A minibinder for an Anaeromyxobacter monooxygenase

An arginine at the end of a target helix holds the starting binder in two ways, through a salt bridge and through a hydrogen bond to the binder's backbone. The target is antibiotic biosynthesis monooxygenase from Anaeromyxobacter, and the binder is a helical miniprotein of 72 residues. All structures and binding outcomes here are computed, not measured.

Target sequence: MTLLTTPLENDPALQFRIDAFEVPEDARAEFEAAMTRNLELLTSLPGFRGHLVFRKTGGPSRFGLVTLAIWESRAALDAAGVAVRAHYERIGFDRAAALARWQVRSELGGYEVLRPPE

Starting binder: SSLDDVVDAFAKAIAKDDKKKLKELIEYLKKNYPPESKEGKELFKQMEKAVDDDDEKSLIMALAAYVALAND

A model of the two together, with the target as the first chain:
């Protein structure tokens, strides 16, 4: 996440894609390579605003790795989803099979900033 | 959901540059998820033009916008 004193606080249209992963150690190198290639794709898509990758520092969560991608709007986020699926089809990457082979558990979601009432 | 299945079919057709299949999918979407608004009708026009123009980015944008509209 970028600094909270930046445009993020002033743009209610922003959408946040947050994915959480549990990645076994022996799959880490391959998973991270795939994650890096996916990030490179995202930077080319309309409305991409930035990305952060988080490593767990504590707590009971099973998810040791969390990724955040920021999109200018819900339309940009949704379009990115279609573009990524088309790209995977084009290069022959079966994401579901890869995650199963690597024994990666994931939780995926899209979010907006929850604004408190007045 | 069945809309997610349609999006998956679009993604496969996009990857293969299958213009005929893309036109079939647009018609399928119109029939099974018909537009209820002027905005929805305009998005279909945008999808059709994008296929005719081989404009993948415009197709993806219009498709994603329509799916979002249909889920509301």
């Amino acid at each position: 996440m970028t600094l909270l004193t930046t445009p993020l606080e002033n743009d209610p249209a922003l959408q946040f894609r947050i994915d959480a992963f549990e990645v076994p150690e022996d799959a880490r190198a391959e998973f991270e390579a795939a994650m890096t290639r996916n990030l490179e794709l995202l930077t080319s898509l309309p409305g991409f605003r930035g990305h952060l990758v988080f490593r767990k520092t504590g707590g009971p969560s099973r998810f040791g790795l969390v990724t955040l991608a920021i999109w200018e709007s819900r339309a940009a986020l949704d379009a990115a989803g279609v573009a990524v699926r088309a790209h995977y089809e084009r290069i022959g990457f079966d994401r579901a099979a890869a995650l199963a082979r690597w024994q990666v558990r994931s939780e995926l979601g899209g979010y907006e900033v929850l604004r408190p009432p007045e | 959901s069945s809309l997610d299945d349609v999006v998956d079919a679009f993604a496969k057709a996009i990857a293969k540059d299958d213009k005929k299949k893309l036109k079939e999918l647009i018609e399928y979407l119109k029939k099974n998820y018909p537009p209820e608004s002027k905005e929805g009708k305009e998005l279909f026009k945008q999808m059709e033009k994008a296929v005719d123009d081989d404009d993948e980015k415009s197709l993806i944008m219009a498709l994603a916008a329509y799916v979002a509209l249909a889920n509301d």

That arginine, target Arg90, meets binder Glu56 and the backbone of Ile14. The binder's first helix also pairs Asp4 and Asp8 with target Arg85, and lays Ala11 and Ala15 along the target helix. Its fourth helix sets Ile60 on a nonpolar patch formed by target Ala79, Val82 and Ala83. Each design is built from, and compared with, the best one so far, called the reference.

Design 1. For the binder carrying Ala11Tyr and Ala15Asp, predicted association is strongly disfavored relative to the reference. Binder Ala11 rests on target Arg85 and Ala86, and Ala15 on Glu89 and Arg90, but the variant cannot be placed reliably. Tyrosine may be too bulky, and aspartate may repel Glu89.

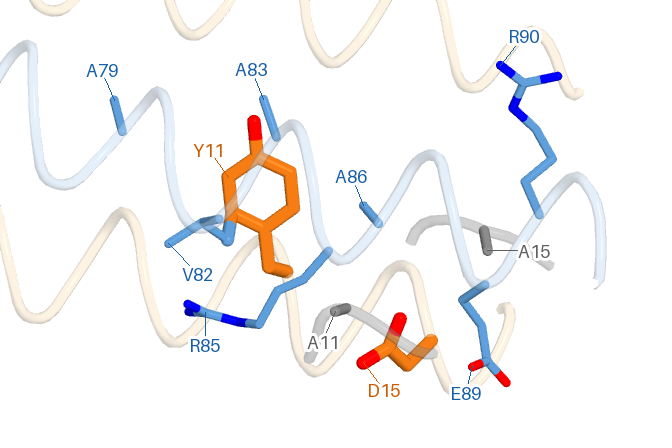
Ala11Tyr and Ala15Asp, with old side chains gray, new ones orange, and target residues including Arg85, Ala86, Glu89 and Arg90 blue. These views use one predicted model apiece and draw its polar contacts as dashes; the text counts only contacts that most of the models share.

Design 2. In the Ala11Asp and Asp17Thr variant, modelled binding is far weaker than in the reference. No convincing complex emerges. Binder Asp17, in a loop, only grazes target Arg90, so the likelier cause is burying a charge where Ala11 meets the target helix.

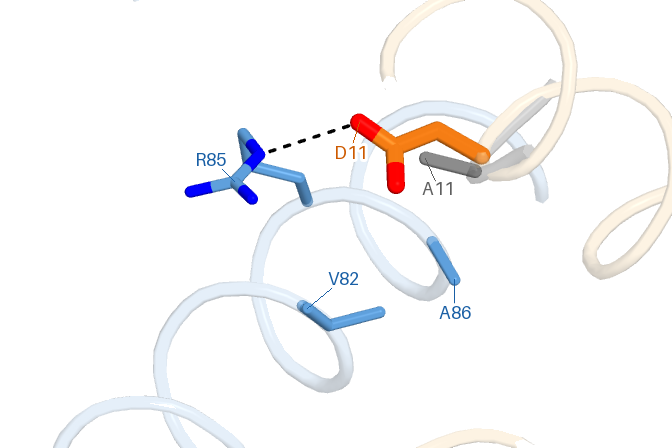
Ala11Asp beside target Val82, Arg85 and Ala86.

Design 3. Ala11Val with Glu24Lys seems to help predicted binding, and becomes the reference. Valine keeps alanine's partners, target Arg85 and Ala86, and plausibly fills the space better, while position 24 stays off the interface. Binder Ala15 gains a backbone hydrogen bond to target Arg90, and binder Lys57 reaches target Ser44 and Pro46, although Asp4 loses its salt bridge.

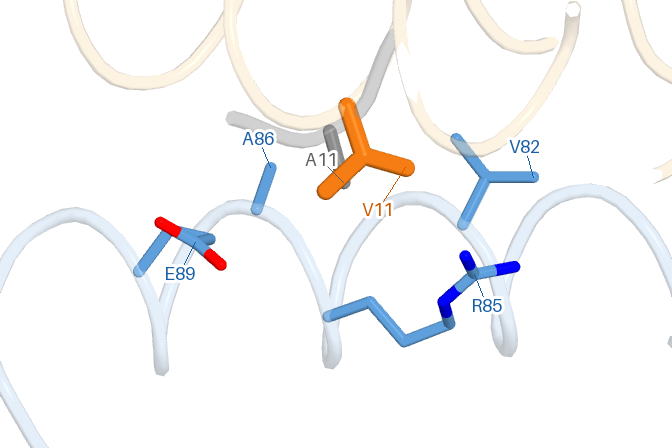
Ala11Val with target Val82, Arg85, Ala86 and Glu89.

Design 4. Lys12His, Ala15Gln and Ala64Ile, placed in the reference, shift computed binding sharply for the worse. The binder's position becomes uncertain. In the reference, Lys12 and Ala15 lie against target Glu89, and Ala64 against target Asp78 and Ala79. Enlarging either alanine could push the helices apart.

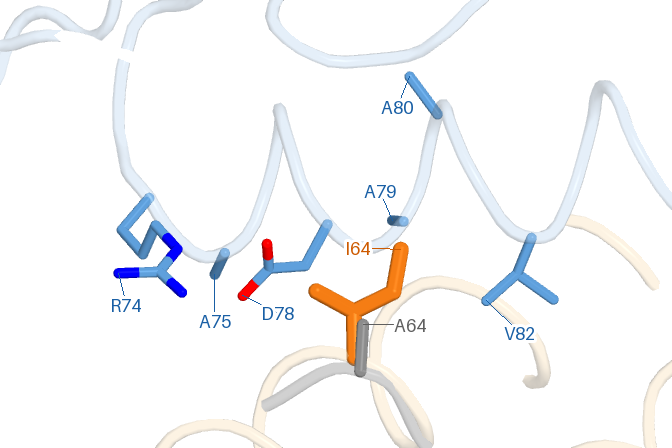
Ala64Ile, overlaid on the reference pose, near target Ala75, Asp78 and Ala79.

Design 5. Given Val11Tyr and Ala15Gly, the variant is expected to fall far short of the reference. Contacts with target Arg85, Ala86, Glu89 and Arg90 give way to an unreliable model. Tyrosine again may not fit, and glycine both removes a packing methyl group and tends to loosen a helix.

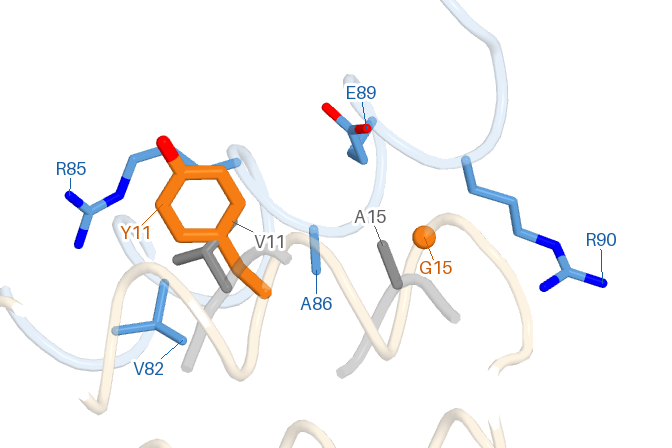
Val11Tyr and Ala15Gly facing target Arg85, Ala86, Glu89 and Arg90.

Design 6. With Ala64Gly and Ala68Thr, predicted association is about on par with the reference, which stays. Where Ala68 only brushes target Asp78, threonine hydrogen bonds to it and to the backbone of target Arg74 and Ala75. Gly64, however, gives up most packing on Asp78 and Ala79, and binder Lys57 loses its bond to target Ser44. Gains and losses may cancel.

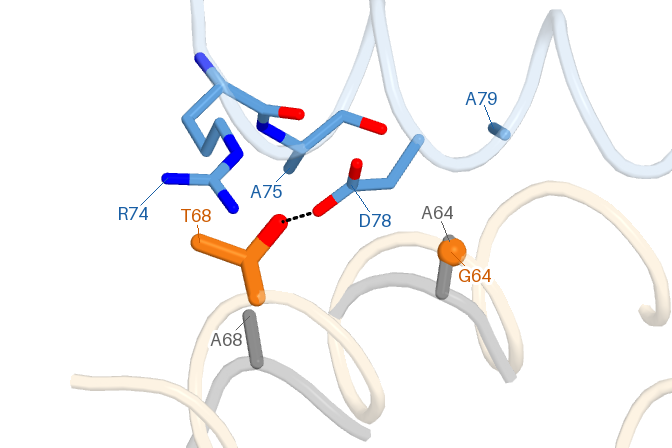
Ala68Thr and Ala64Gly with target Arg74, Ala75, Asp78 and Ala79.

Design 7. In the Ala15Trp and Glu56Gln variant, computed binding is much weaker. Both original residues engage target Arg90, and no dependable arrangement remains without them. Glutamine lacks the charge for the salt bridge, and tryptophan probably crowds the close approach of the binder's backbone.

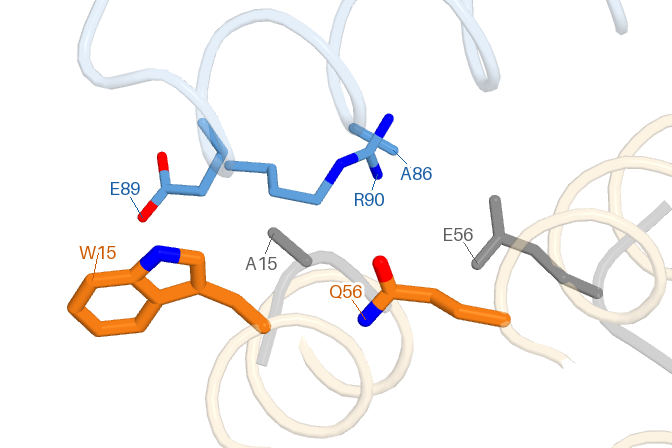
Ala15Trp and Glu56Gln around target Ala86, Glu89 and Arg90.

Design 8. Val11Met, Lys57Asp and Ala68Gly together seem to hurt predicted binding badly. The complex is too uncertain to read. Methionine may be too long for valine's place on target Arg85 and Ala86, aspartate cannot mimic lysine's hydrogen bond to the target Ser44 backbone, and glycine may weaken the fourth helix.

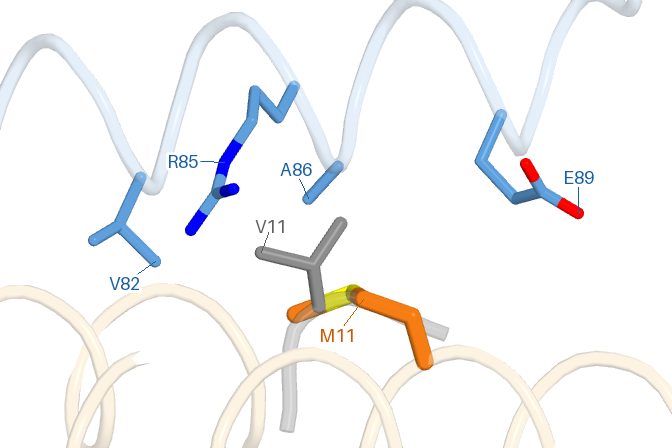
Val11Met beside target Val82, Arg85, Ala86 and Glu89.

Design 9. Introducing Asp8Glu, Ala15Leu and Met61Ile gives a large unfavorable shift in modelled binding. The binder finds no clear seat. The mutations alter the salt bridge to target Arg85, the close fit at Glu89 and Arg90, and packing on Pro46, Ala76 and Ala79. Bulk at position 15 is a recurring suspect, but is not isolated.

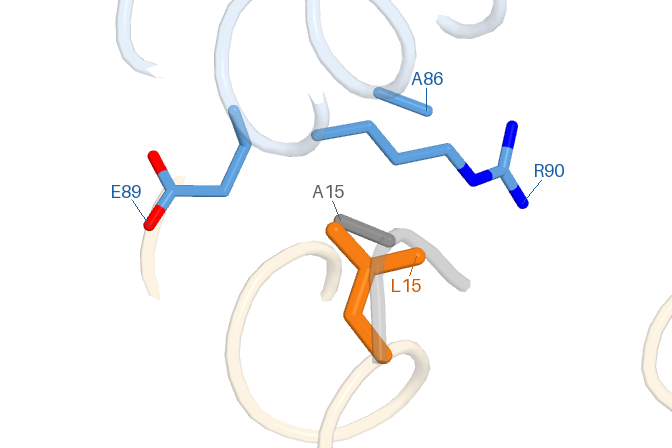
Ala15Leu next to target Ala86, Glu89 and Arg90.

Design 10. Given Ile14Pro, Glu56Asn and Ile60Val, expected binding falls far below the reference. No trustworthy pose results. Proline probably distorts the helix where its backbone binds target Arg90, asparagine removes that arginine's charged partner, and valine offers less surface to the nonpolar patch.

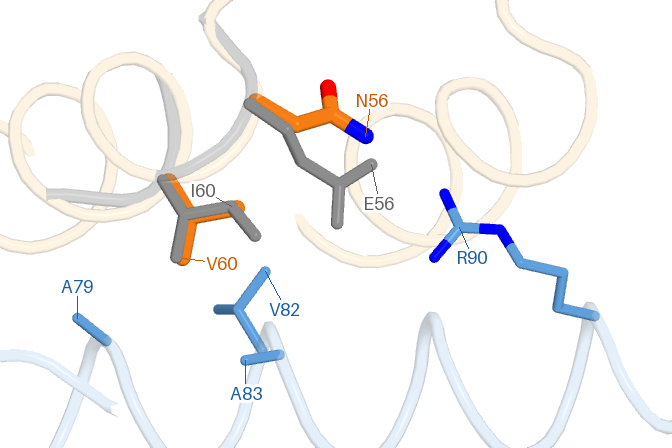
Ile60Val and Glu56Asn, overlaid on the reference pose, with target Ala79, Val82, Ala83 and Arg90.

Design 11. For the binder carrying Asp4Glu, Met61Ala and Ala64Gly, predicted association is favored, and all three mutations carry forward. Glu4 only skims target Arg85, and positions 61 and 64 lose most of their packing around target Ala79. Meanwhile binder Leu63 gains target Val82, and binder Ala68 gains target Arg74 and a backbone hydrogen bond to Asp78. Smaller side chains may let the fourth helix settle closer; the Leu63 contact also accompanies Gly64 in design 6.

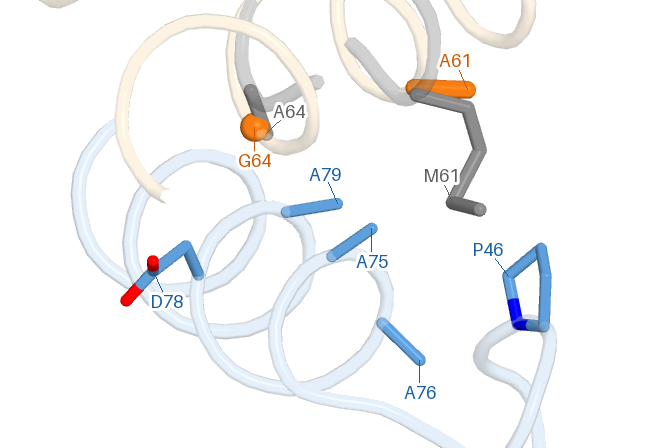
Ala64Gly and Met61Ala opposite target Pro46, Ala75, Ala76, Asp78 and Ala79.

Design 12. In the Val11Ile and Ile60Val variant, modelled binding is weaker than in the new reference. Ile11 adds target Val82 to its partners and Val60 still touches the whole nonpolar patch, but binder Ile14 loses target Ala86. An extra carbon at one position and one fewer at the other may tilt the fit.

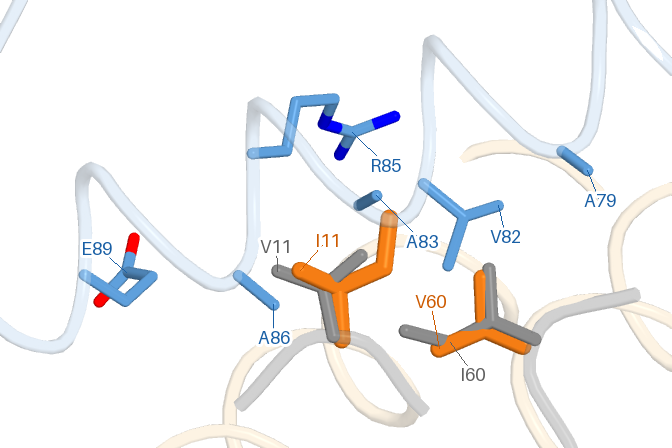
Val11Ile and Ile60Val along target Ala79, Val82, Ala83, Arg85 and Ala86.

Design 13. Glu4Thr with Ala61Leu appears to hurt computed binding. Position 4 loses its faint contact with target Arg85, while Leu61 packs against target Pro46 instead of grazing Ala79. Lost negative charge near the arginine or restored bulk under the fourth helix could be responsible.

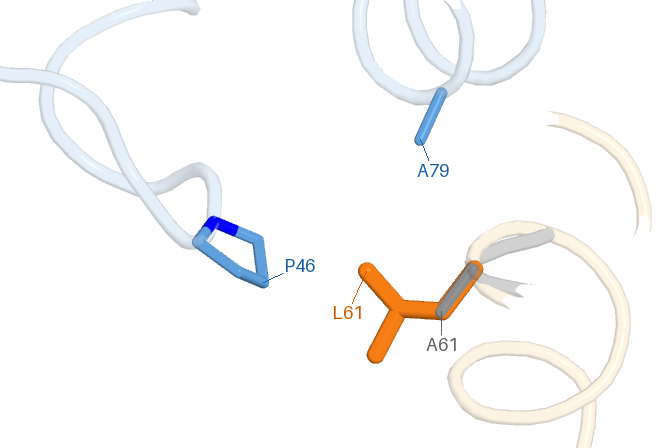
Ala61Leu with target Pro46 and Ala79.

Design 14. Val11Trp, Ala15Tyr and Glu56Tyr, placed in the reference, shift predicted binding steeply downward. The docking is unreliable. Two large rings replace compact residues against the target helix, and a third replaces the charged partner of target Arg90, so crowding and lost attraction are both plausible.

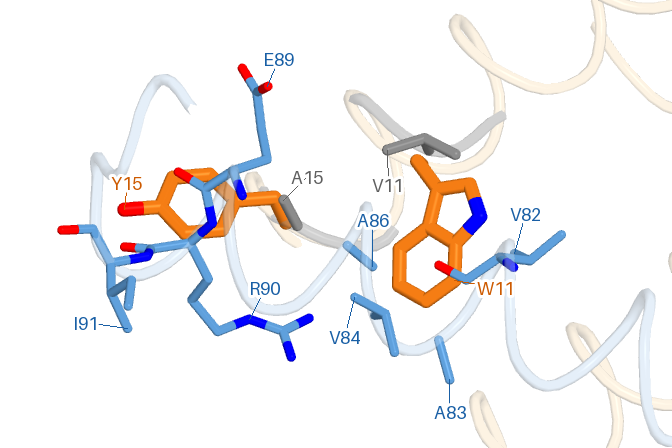
Val11Trp and Ala15Tyr, overlaid on the reference pose, near target Val82, Ala86, Glu89 and Arg90.

Design 15. Given Val11Thr, Ile14Met and Ala68Pro, the variant is expected to trail the reference by a wide margin. Threonine keeps valine's contacts but brings a hydroxyl into them. Met14 retains the backbone bond to target Arg90 yet leaves Ala86. Proline, which has no backbone amide hydrogen, loses the bond to target Asp78. A new salt bridge from binder Lys12 to target Glu89 evidently does not compensate.

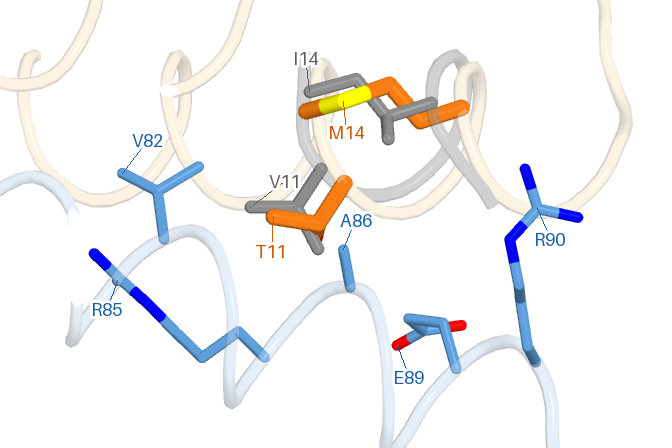
Val11Thr and Ile14Met beside target Arg85, Ala86, Glu89 and Arg90.

Design 16. With Ile60Gln, Ala65Ser and Ala68Glu, computed association is heavily disfavored. Gln60 puts a polar amide on the nonpolar patch and loses target Ala79, while Ser65 remains marginal. Glu68 forms a salt bridge with target Arg74, but loses the backbone bond to Asp78 and sits near its like charge. Buried polarity and repulsion probably outweigh the new pair.

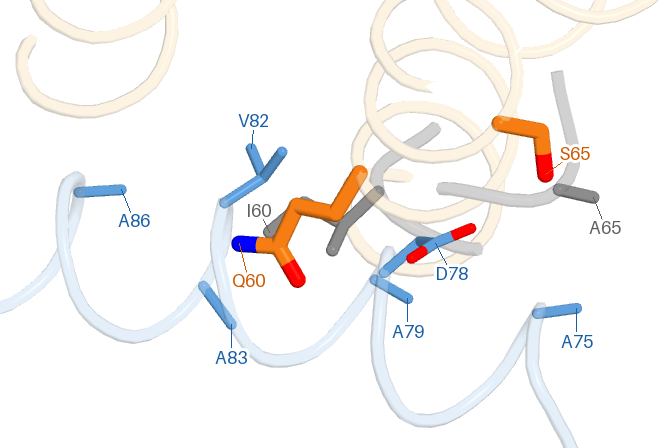
Ile60Gln and Ala65Ser with target Ala75, Asp78, Ala79, Val82 and Ala83.

Design 17. In the Asp17Glu, Lys31Asp and Ala68Thr variant, predicted binding is about as strong as in the reference, which stays. Thr68 again adds hydrogen bonds to target Arg74, Ala75 and Asp78. However, binder Asp17 forms a salt bridge with target Arg90 in this reference, and Glu17 loses it, perhaps offsetting the gain. Position 31 makes no lasting contact.

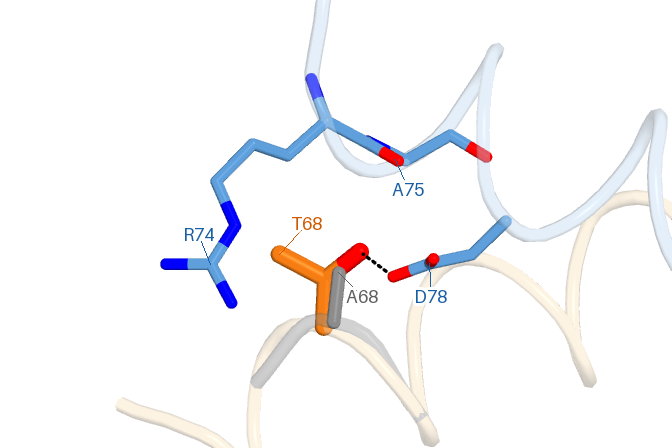
Ala68Thr beside target Arg74, Ala75 and Asp78.

Design 18. Val67Ile, Ala68Thr and Asp72Ser seem to help modelled binding, and are kept. Thr68 makes the same hydrogen bonds, this time with Asp17 unchanged. Ile67 leans on target Asp78 as valine does, and position 72 has no stable contact before or after. Threonine is a plausible contributor, but its two earlier designs only tie, so its companions may matter too.

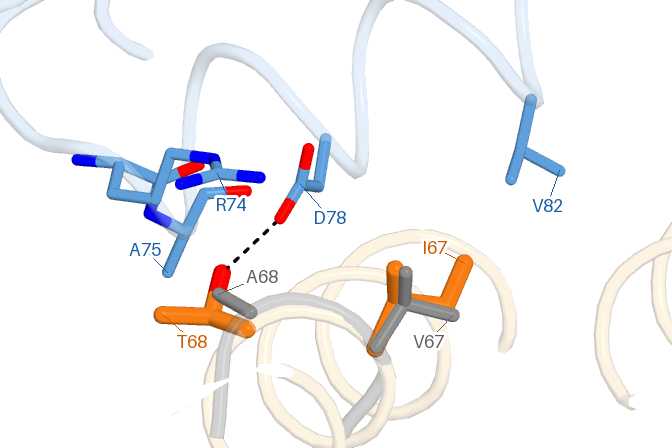
Ala68Thr and Val67Ile with target Arg74, Ala75, Asp78 and Val82.

Design 19. Ala15Phe and Thr68Tyr, added to this reference, lower predicted binding drastically. No credible complex remains. Phenylalanine probably overfills alanine's place by target Glu89 and Arg90, and tyrosine likely holds its hydroxyl too far out to reproduce threonine's bonds.

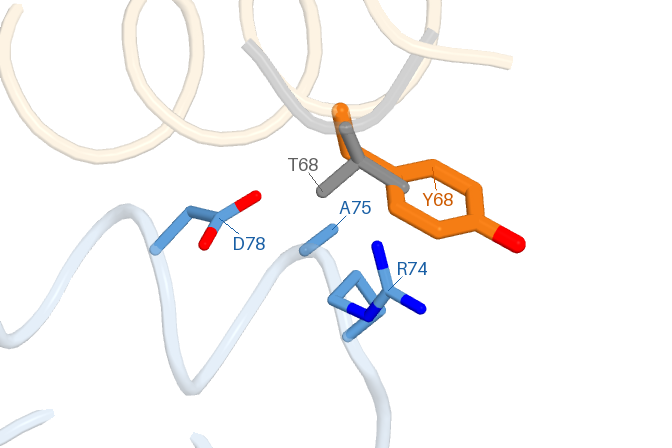
Thr68Tyr near target Arg74, Ala75 and Asp78.

The best overall is design 18, predicted to bind far better than the start and modelled with a confident interface. It carries Asp4Glu, Ala11Val, Glu24Lys, Met61Ala, Ala64Gly, Val67Ile, Ala68Thr and Asp72Ser.

Final binder: SSLEDVVDAFVKAIAKDDKKKLKKLIEYLKKNYPPESKEGKELFKQMEKAVDDDDEKSLIAALGAYITLANS

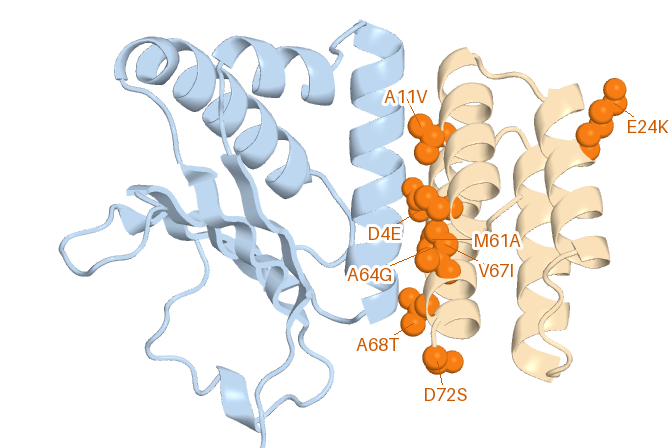
The final complex, with the target pale blue, the binder pale orange, and side chains that differ from the start as orange spheres.

The predictions favor a binder that lies close along the target helix from Arg74 to Arg90. In the middle, they favor nonpolar side chains of matched size: binder Val11 on target Val82, Arg85 and Ala86, Ile14 on Ala86, Ile60 on Ala79, Val82 and Ala83, and Leu63 on Val82. Small residues at binder positions 61 and 64 appear to allow this closeness.

Around that core, the favored design pairs binder Asp8 with target Arg85 and binder Glu56 with target Arg90, which also bonds to the backbone of binder Ile14 and Ala15. At the other end, binder Ile67 packs against target Asp78, and Thr68 supplies a short hydrogen-bonding side chain for target Arg74, Ala75 and Asp78.

The predictions disfavor designs with large or polar residues at binder position 11, a polar residue at 60, no negative charge at 56, or proline in the contact helices. Every design that replaces Ala15 fares far worse. Because the mutations always come in groups, each of these preferences is an inference from shared outcomes.